# Reading a minibinder interface on 2-C-methyl-D-erythritol 4-phosphate cytidylyltransferase

Target sequence: MNADLPKQFHLLQGKPVLMHSIEAFAGSAMSPEIIIVLNADFHSYWKELCVQHNFFIPHQLIAGGTERFHSVKNALDCISPGESLIAVHDAVRPVITDELITRCYNEAEVKGSVIPVTESRDSLRIIRGSGTEALSRADILIVQTPQVFRGDVLKEAYQQTFSSVFTDDASVVEKAGFRISTTAGAPSNIKITYPEDLAIATLYLGMKA

Starting minibinder, 67 residues: PPRSRAEREALARRINANLTPRERRWRERALAWIREILADLPDLSPEQRADPLDFLDRHGLLDRYYE

A model of the two together, with the target as the first chain:
Amino acid sequence: MNADLPKQFHLLQGKPVLMHSIEAFAGSAMSPEIIIVLNADFHSYWKELCVQHNFFIPHQLIAGGTERFHSVKNALDCISPGESLIAVHDAVRPVITDELITRCYNEAEVKGSVIPVTESRDSLRIIRGSGTEALSRADILIVQTPQVFRGDVLKEAYQQTFSSVFTDDASVVEKAGFRISTTAGAPSNIKITYPEDLAIATLYLGMKA
Amino acid sequence: PPRSRAEREALARRINANLTPRERRWRERALAWIREILADLPDLSPEQRADPLDFLDRHGLLDRYYE
Repeated sequence: MNADLPKQFHLLQGKPVLMHSIEAFAGSAMSPEIIIVLNADFHSYWKELCVQHNFFIPHQLIAGGTERFHSVKNALDCISPGESLIAVHDAVRPVITDELITRCYNEAEVKGSVIPVTESRDSLRIIRGSGTEALSRADILIVQTPQVFRGDVLKEAYQQTFSSVFTDDASVVEKAGFRISTTAGAPSNIKITYPEDLAIATLYLGMKA
Repeated sequence: PPRSRAEREALARRINANLTPRERRWRERALAWIREILADLPDLSPEQRADPLDFLDRHGLLDRYYE
């Protein structure tokens, strides 16, 4: 595995992780228009990968910015003002299901802003001075993507000045004064972070088929 | 053996006649993406860059995109 290569280009079942993520959305009942944001240095490399893997699902390719915030803002600037729902999804979550995608879109249409969440599988503690305290798992939500918003809400939220406290799109939208609703996520909707996660994702993809 | 330009275009027309509006829009976007790739690939002639159907045919994809 090429350790210097961004993780979205690492191979999962012989195909780049990013291609799995795109296929999940393109093949979903929602069948959305797709925008991919990548550091401009990788645009030619991505096009070569598409040729190598016979991957021609339609999408727009947009240059990334300094921070994730700026990358999302760049993509939003390319979306027509009339779009009613916009999903933001991590490129390295390739095991996302049609059911979860569809549910997030449907709930966002009604509730405005929806994010998928899971409970921690493990006990949690918080650091307090030189010690720790137990936290109730019932009070803690682990956030996933896709995060789906009404288009006008998301575009308005991204007119704010970047702040390092923004951790996800929900935090940007919430800071703008909009309510965030949650829906059940999936344990299988993992983010590829460590090399081991490729093997785990392979197992989950086999279960998804 | 490779299909002629006329044969590729005839196949595309036959398949297009059977697409739903949603499927046709998807196909048009896919061809637009292929044209963007062709514009950026090295060592192509202007004719090659202008012919996404030939590109699809050479990669064994013409039938797949037009099914």

The target is a 2-C-methyl-D-erythritol 4-phosphate cytidylyltransferase from Bacteroidota. The site consists of a helix carrying S44, W46, K47 and V51, the following loop from N54 to H59, and L61 on a strand, with E33 on a neighboring loop. It mixes exposed hydrophobic side chains with charged and polar groups. The binder lays its helix 2 across this surface, and helices 3 and 4 meet it near target V51, N54 and F56.

All structures and outcomes here come from computational prediction, and none has been measured. Each variant makes one substitution in the working design, meaning the best sequence up to that point.

## Helix 3 and the helix 2 face over target P58

The first variant is Q48→F, in binder helix 3, where the glutamine has no consistent contact with the target. It underperforms the starting design in silico and is set aside. The variant has no reliable placement on the target, so contacts cannot explain the loss.

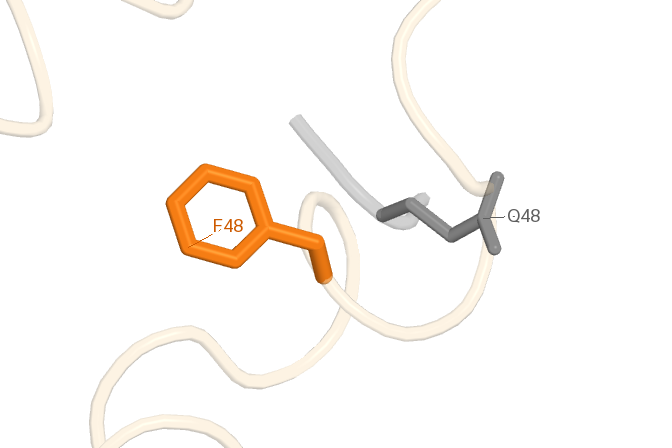
Binder Q48→F laid onto the earlier pose, with no target residue near enough to draw; in close-ups the old side chain is gray, the new one orange and target residues blue. Each close-up shows one of several predicted models, with close polar atoms joined by dashes; the text goes by what most predictions agree on, which may be fewer bonds.

A30→L changes a helix 2 alanine that rests against target P58. The substitution is predicted to stabilize the complex, and it enters the working design. Leucine keeps the P58 contact and also reaches target F56. A larger aliphatic side chain plausibly covers more of this hydrophobic loop, at least in this sequence background.

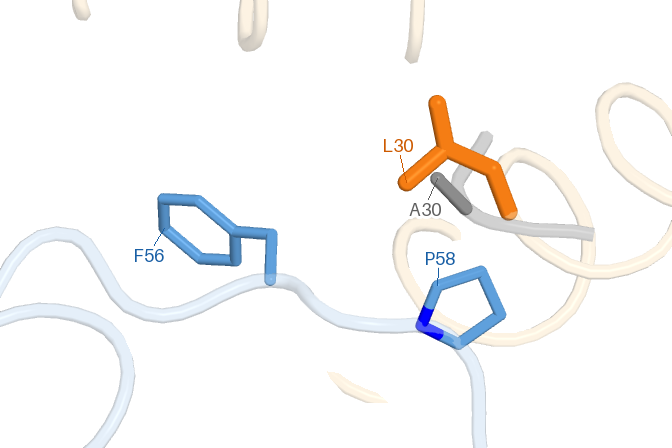
Binder A30→L beside target F56 and P58.

One turn back along the helix, W26→R replaces a tryptophan that also lies against target P58. This variant is predicted to bind worse, so W26 stays. Its pose is too uncertain to assign contacts to the arginine. Aromatic rings stack well on proline, and a flexible, charged side chain may be a poor stand-in for that flat surface.

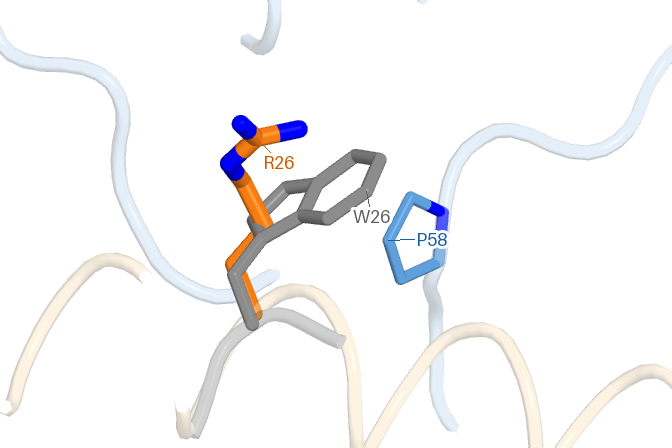
Binder W26→R beside target P58.

## Around target K47

E36→M alters a helix 2 glutamate that only grazes target K47. The predicted effect is negative, and E36 is retained. No dependable pose emerges, and such a faint original contact explains little. One possibility is that the negative charge helps near the lysine even without close packing.

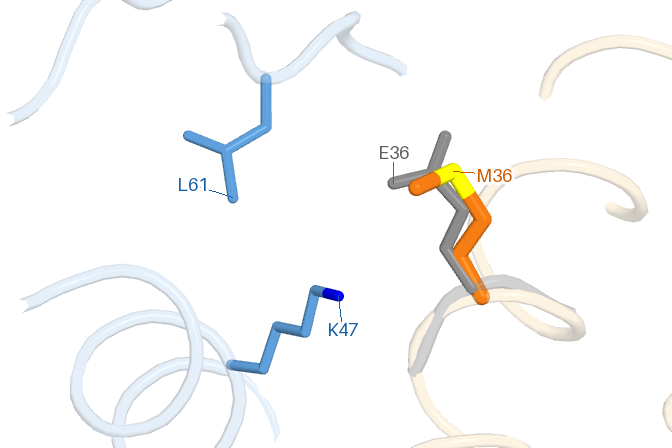
Binder E36→M with target K47 and L61.

D40→K reverses a charge near the end of helix 2, where the aspartate hydrogen-bonds to target S44 and lies against target K47 in a salt bridge. The variant is predicted to bind far worse and is dropped. It no longer settles into a convincing pose. Lysine presumably turns the attraction to K47 into repulsion, and it cannot accept a hydrogen bond from the serine as a carboxylate can.

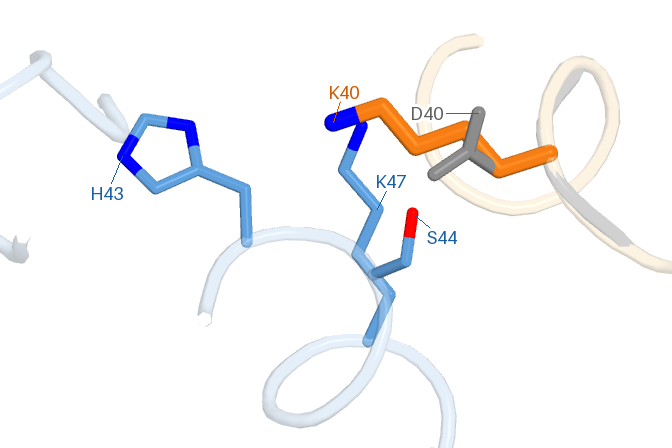
Binder D40→K laid onto the earlier pose, with target H43, S44 and K47.

## The two ends of helix 3

Q48→F comes up again, now in a binder carrying L30, and the glutamine still has no lasting partner on the target. This time it underperforms by a wide margin in silico, and Q48 stays. Again there is no trustworthy pose to explain why. An exposed phenylalanine might disturb the binder's own structure, but that is a guess.

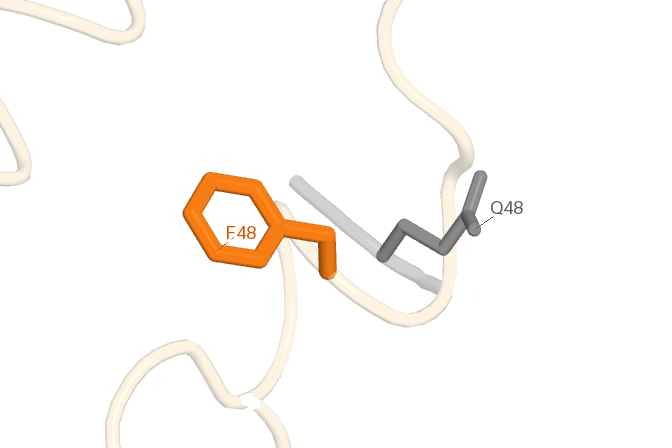
Binder Q48→F in the L30 background, laid onto the earlier pose, with no target residue within drawing range.

H59→R changes the other end of helix 3, where the binder's histidine touches target N54 and hydrogen-bonds to it through the backbone. The variant outperforms the working design in silico, so R59 is carried forward alongside L30. Arginine gives up the N54 contacts and lies against target F56. Its long, cationic side chain may suit the aromatic ring, although the contact alone does not establish that as the cause.

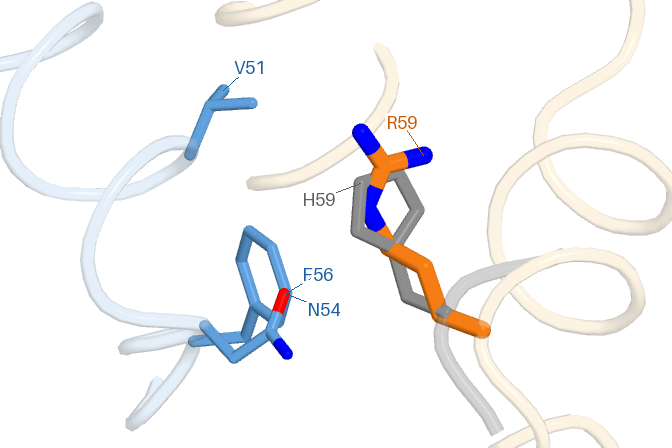
Binder H59→R with target V51, N54 and F56.

## The middle of helix 2

L30→A restores the original alanine, replacing a leucine that at this stage touches target F56. The predicted effect is about neutral, and the working design keeps L30. Alanine contacts target P58 instead, while binder Y65 comes to rest on target F56 and hydrogen-bonds to its backbone. Binder E36 loses target K47, and binder R59 loses F56. The earlier advantage of leucine therefore seems to depend on context, perhaps because Y65 can cover F56 in its place.

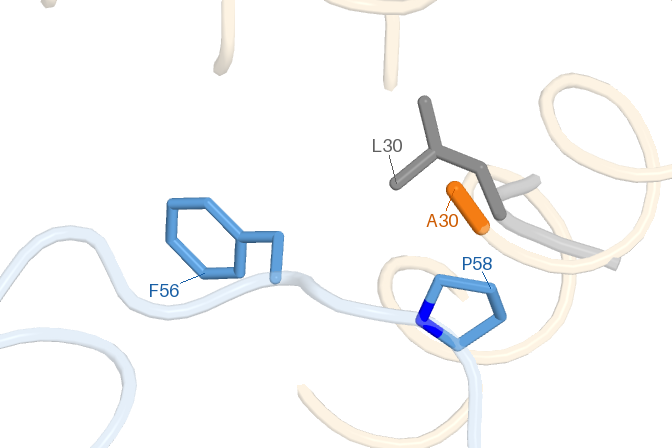
Binder L30→A beside target F56 and P58.

W33→I replaces a binder tryptophan that spans target W46, K47, F56, H59 and L61. It is predicted to destabilize the complex and is not kept. Of those partners, isoleucine reaches only target H59. Salt bridges appear from binder R25 to target E33 and from binder E36 to target K47, but E36 packs less closely and binder L41 leaves target V51. Hydrophobicity alone appears insufficient here, since the smaller side chain cannot bridge helix, loop and strand as the indole does.

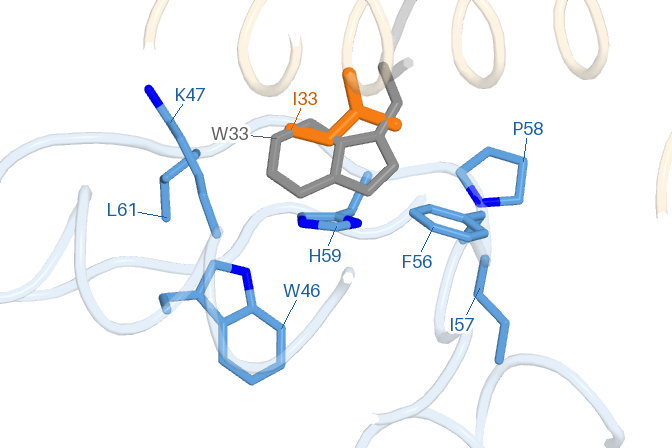
Binder W33→I among target W46, K47, F56, I57, P58, H59 and L61.

W33→E puts an acid in place of the same tryptophan, with its contacts running from target W46 to L61. The predicted effect is strongly negative, and W33 remains. The binder adopts a different pose, in which the new glutamate hydrogen-bonds to target Q13. The likely reading is that glutamate, like isoleucine, lacks the ring's breadth, and also brings a charge onto a largely nonpolar patch.

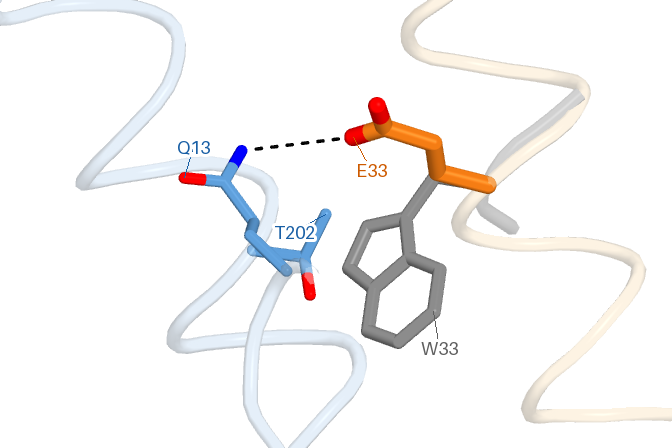
Binder W33→E with target Q13 and T202, the old binder laid onto the new pose.

E36→W revisits the binder glutamate, which now rests against target K47. This variant is predicted to bind much worse, leaving the working design unchanged. The new tryptophan touches target K47 and L61, and binder R25 pairs with target E33. However, binder W33 loses target W46 and K47, and binder I37 also loses K47. The bulky ring seems to displace its neighbors. Since methionine also does worse here, losing the acid may be a cost common to both substitutions.

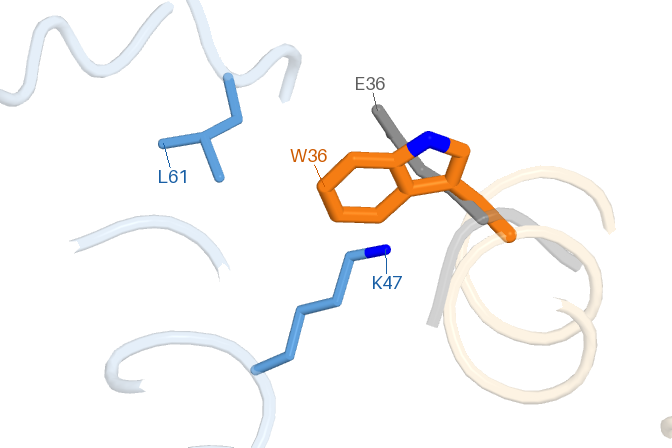
Binder E36→W with target K47 and L61.

## The end of the target helix and the adjoining loops

D51→R reverses a charge in binder helix 3, at an aspartate with no persistent target contact. The variant is predicted to bind better, and R51 joins L30 and R59 in the working design.

The arginine hydrogen-bonds to the backbone of target V51 and Q52 and lies along target V51, N54 and F56. Carbonyls at the C-terminal end of a helix lack their usual partners, so a long, positive donor probably helps by capping them. Other contacts shift too. Binder E36 forms a salt bridge with target K47, binder L41 moves from target V51 to K47 and E48, and binder R59 and L61 both leave target F56.

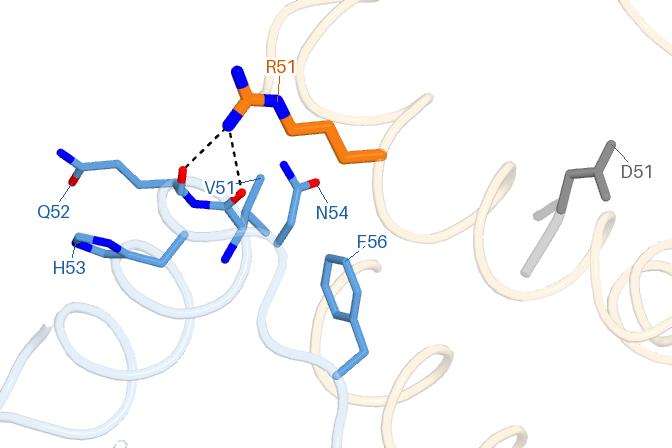
Binder D51→R with target V51, Q52, H53, N54 and F56, the old binder laid onto the new pose.

L30→R exchanges the binder leucine now lying against target F56 and P58. It is predicted to destabilize the complex greatly, so L30 stays. Arginine keeps both contacts and adds a hydrogen bond to the F56 backbone. Binder F55 gains target V51, and binder R59 hydrogen-bonds to target V51 and N54. Meanwhile, binder W33 loses target P58, and binder L41 loses target K47 and E48. These trades do not clearly explain so large a drop, though partly burying a charge against a hydrophobic loop could be costly.

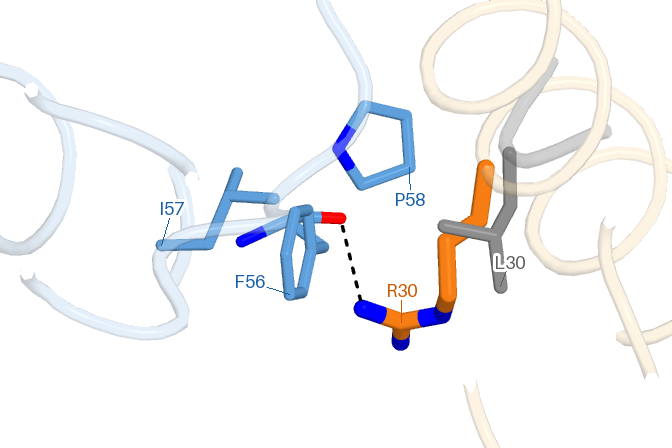
Binder L30→R with target F56, I57 and P58.

R51→K swaps one basic residue for another where the binder meets the backbone of target V51 and Q52 and touches N54 and F56. The two perform about equally in silico, and R51 is kept. Lysine reproduces the arginine's hydrogen bonds and packing, although binder W33 loses touch with target F56. This suggests that reach and a positively charged donor matter more than the guanidinium group itself.

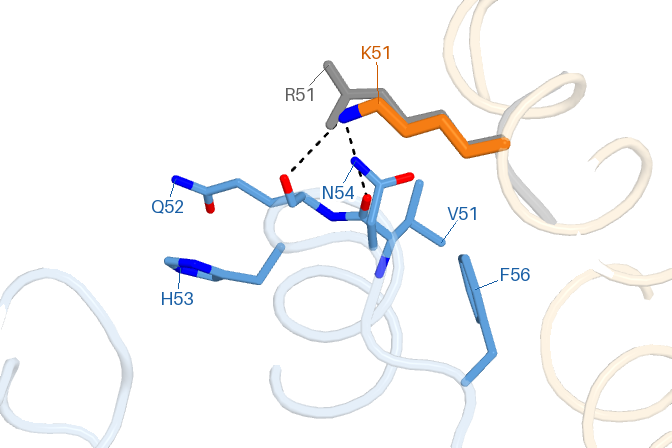
Binder R51→K with target V51, Q52, H53, N54 and F56.

R29→K makes the same exchange in helix 2, at an arginine that forms a salt bridge with target E33 and also touches target P58. Predicted binding is essentially unchanged, and R29 remains. Lysine preserves the salt bridge but not the P58 contact, and binder R22 loses its hydrogen bond to the backbone of target M30. The charge pair is probably the main contribution of this position.

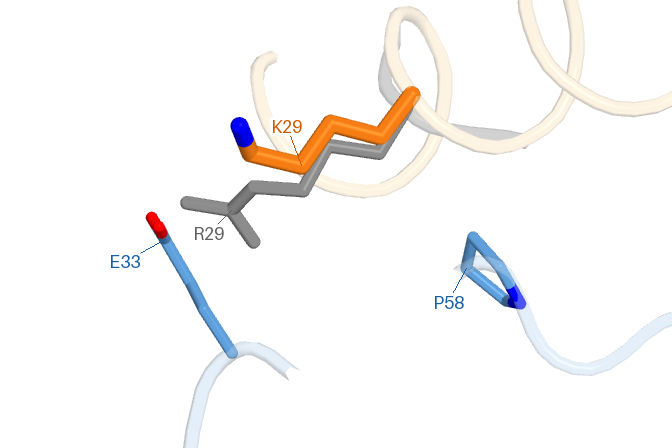
Binder R29→K with target E33 and P58.

## Along the side of the target helix

P52→Y replaces a helix 3 proline that sits against target F56. The variant underperforms in silico and is not carried forward. Tyrosine touches target V51 and F56 and hydrogen-bonds to the backbone of target C50, V51 and F55. At the same time, binder L30 and W33 both lose F56, binder R29 shifts its packing from target E33 to Q60, and binder R25 pairs with target E33. The larger ring may make its own contacts at the expense of how helix 2 sits.

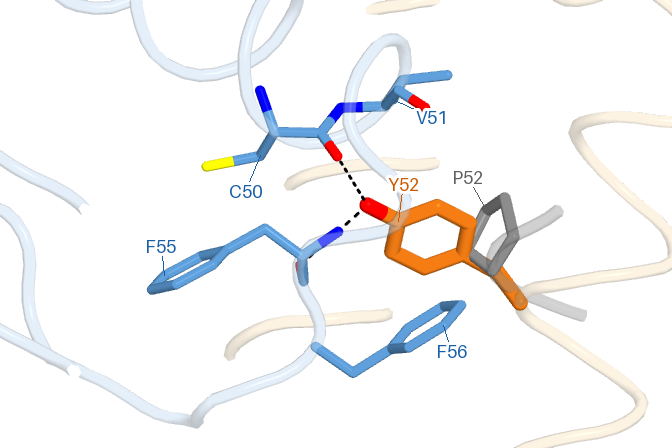
Binder P52→Y with target C50, V51, F55 and F56.

L41→I changes the loop after binder helix 2, where leucine contacts target K47 and E48. The predicted effect is large and negative, so L41 is retained. Isoleucine makes no consistent target contact, and binder R51 loses its packing on target V51 and its backbone hydrogen bonds to V51 and Q52. Binder R59 picks up hydrogen bonds to target V51 and N54, and binder L61 touches N54, apparently without compensating. Branching closer to the backbone may reshape the loop and shift helix 3.

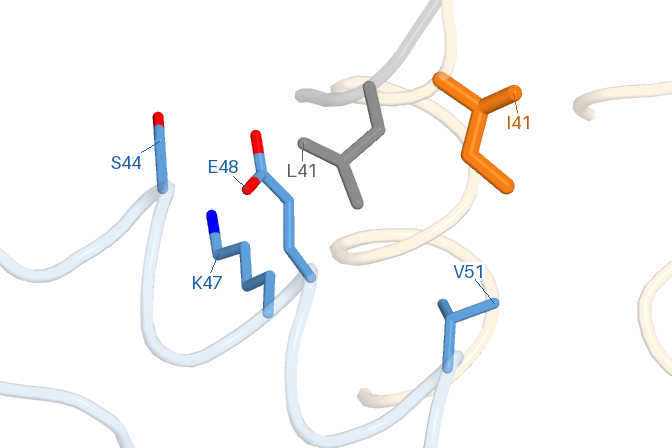
Binder L41→I with target S44, K47, E48 and V51.

## The interface as a whole

The best design carries A30→L/D51→R/H59→R. It is predicted to bind far better than the starting design, and its interface is modelled with confidence.

Final sequence: PPRSRAEREALARRINANLTPRERRWRERLLAWIREILADLPDLSPEQRARPLDFLDRRGLLDRYYE

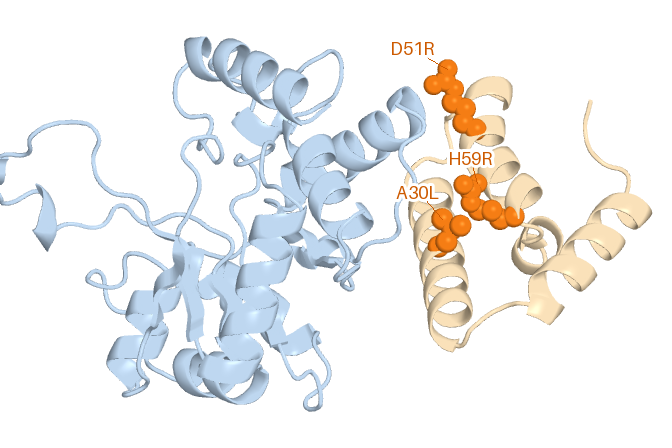
The whole final complex, with the target pale blue, the binder pale orange and the side chains that differ from the start as orange spheres.

The predictions favor a hydrophobic face over target F56 and P58, built from binder W26, L30, W33, I34, I37, P52 and F55. Tryptophan is preferred over the replacements tried at binder positions 26 and 33, and at 33 it reaches across to target W46, H59 and L61. Binder position 30 favors a nonpolar side chain, with leucine ahead of alanine in one background and level with it in another.

Around that face, they favor complementary polar groups. Binder E36 and D40 supply acids for target K47, with D40 also bonding to target S44. Either arginine or lysine serves at binder position 29, opposite target E33, and at binder position 51, at the end of the target helix. Arginine is also preferred over histidine at binder position 59, although it has no steady target contact in the final model, so its role is uncertain.

The changes to avoid in the binder, by these predictions, are charges in the hydrophobic face, loss of either acid near target K47, and the large aromatics tried at positions 36, 48 and 52. Position 41 favors leucine even over its isomer. Extra contacts at a substituted residue are a poor guide on their own, since several variants that gain them lose contacts elsewhere and are predicted to bind worse.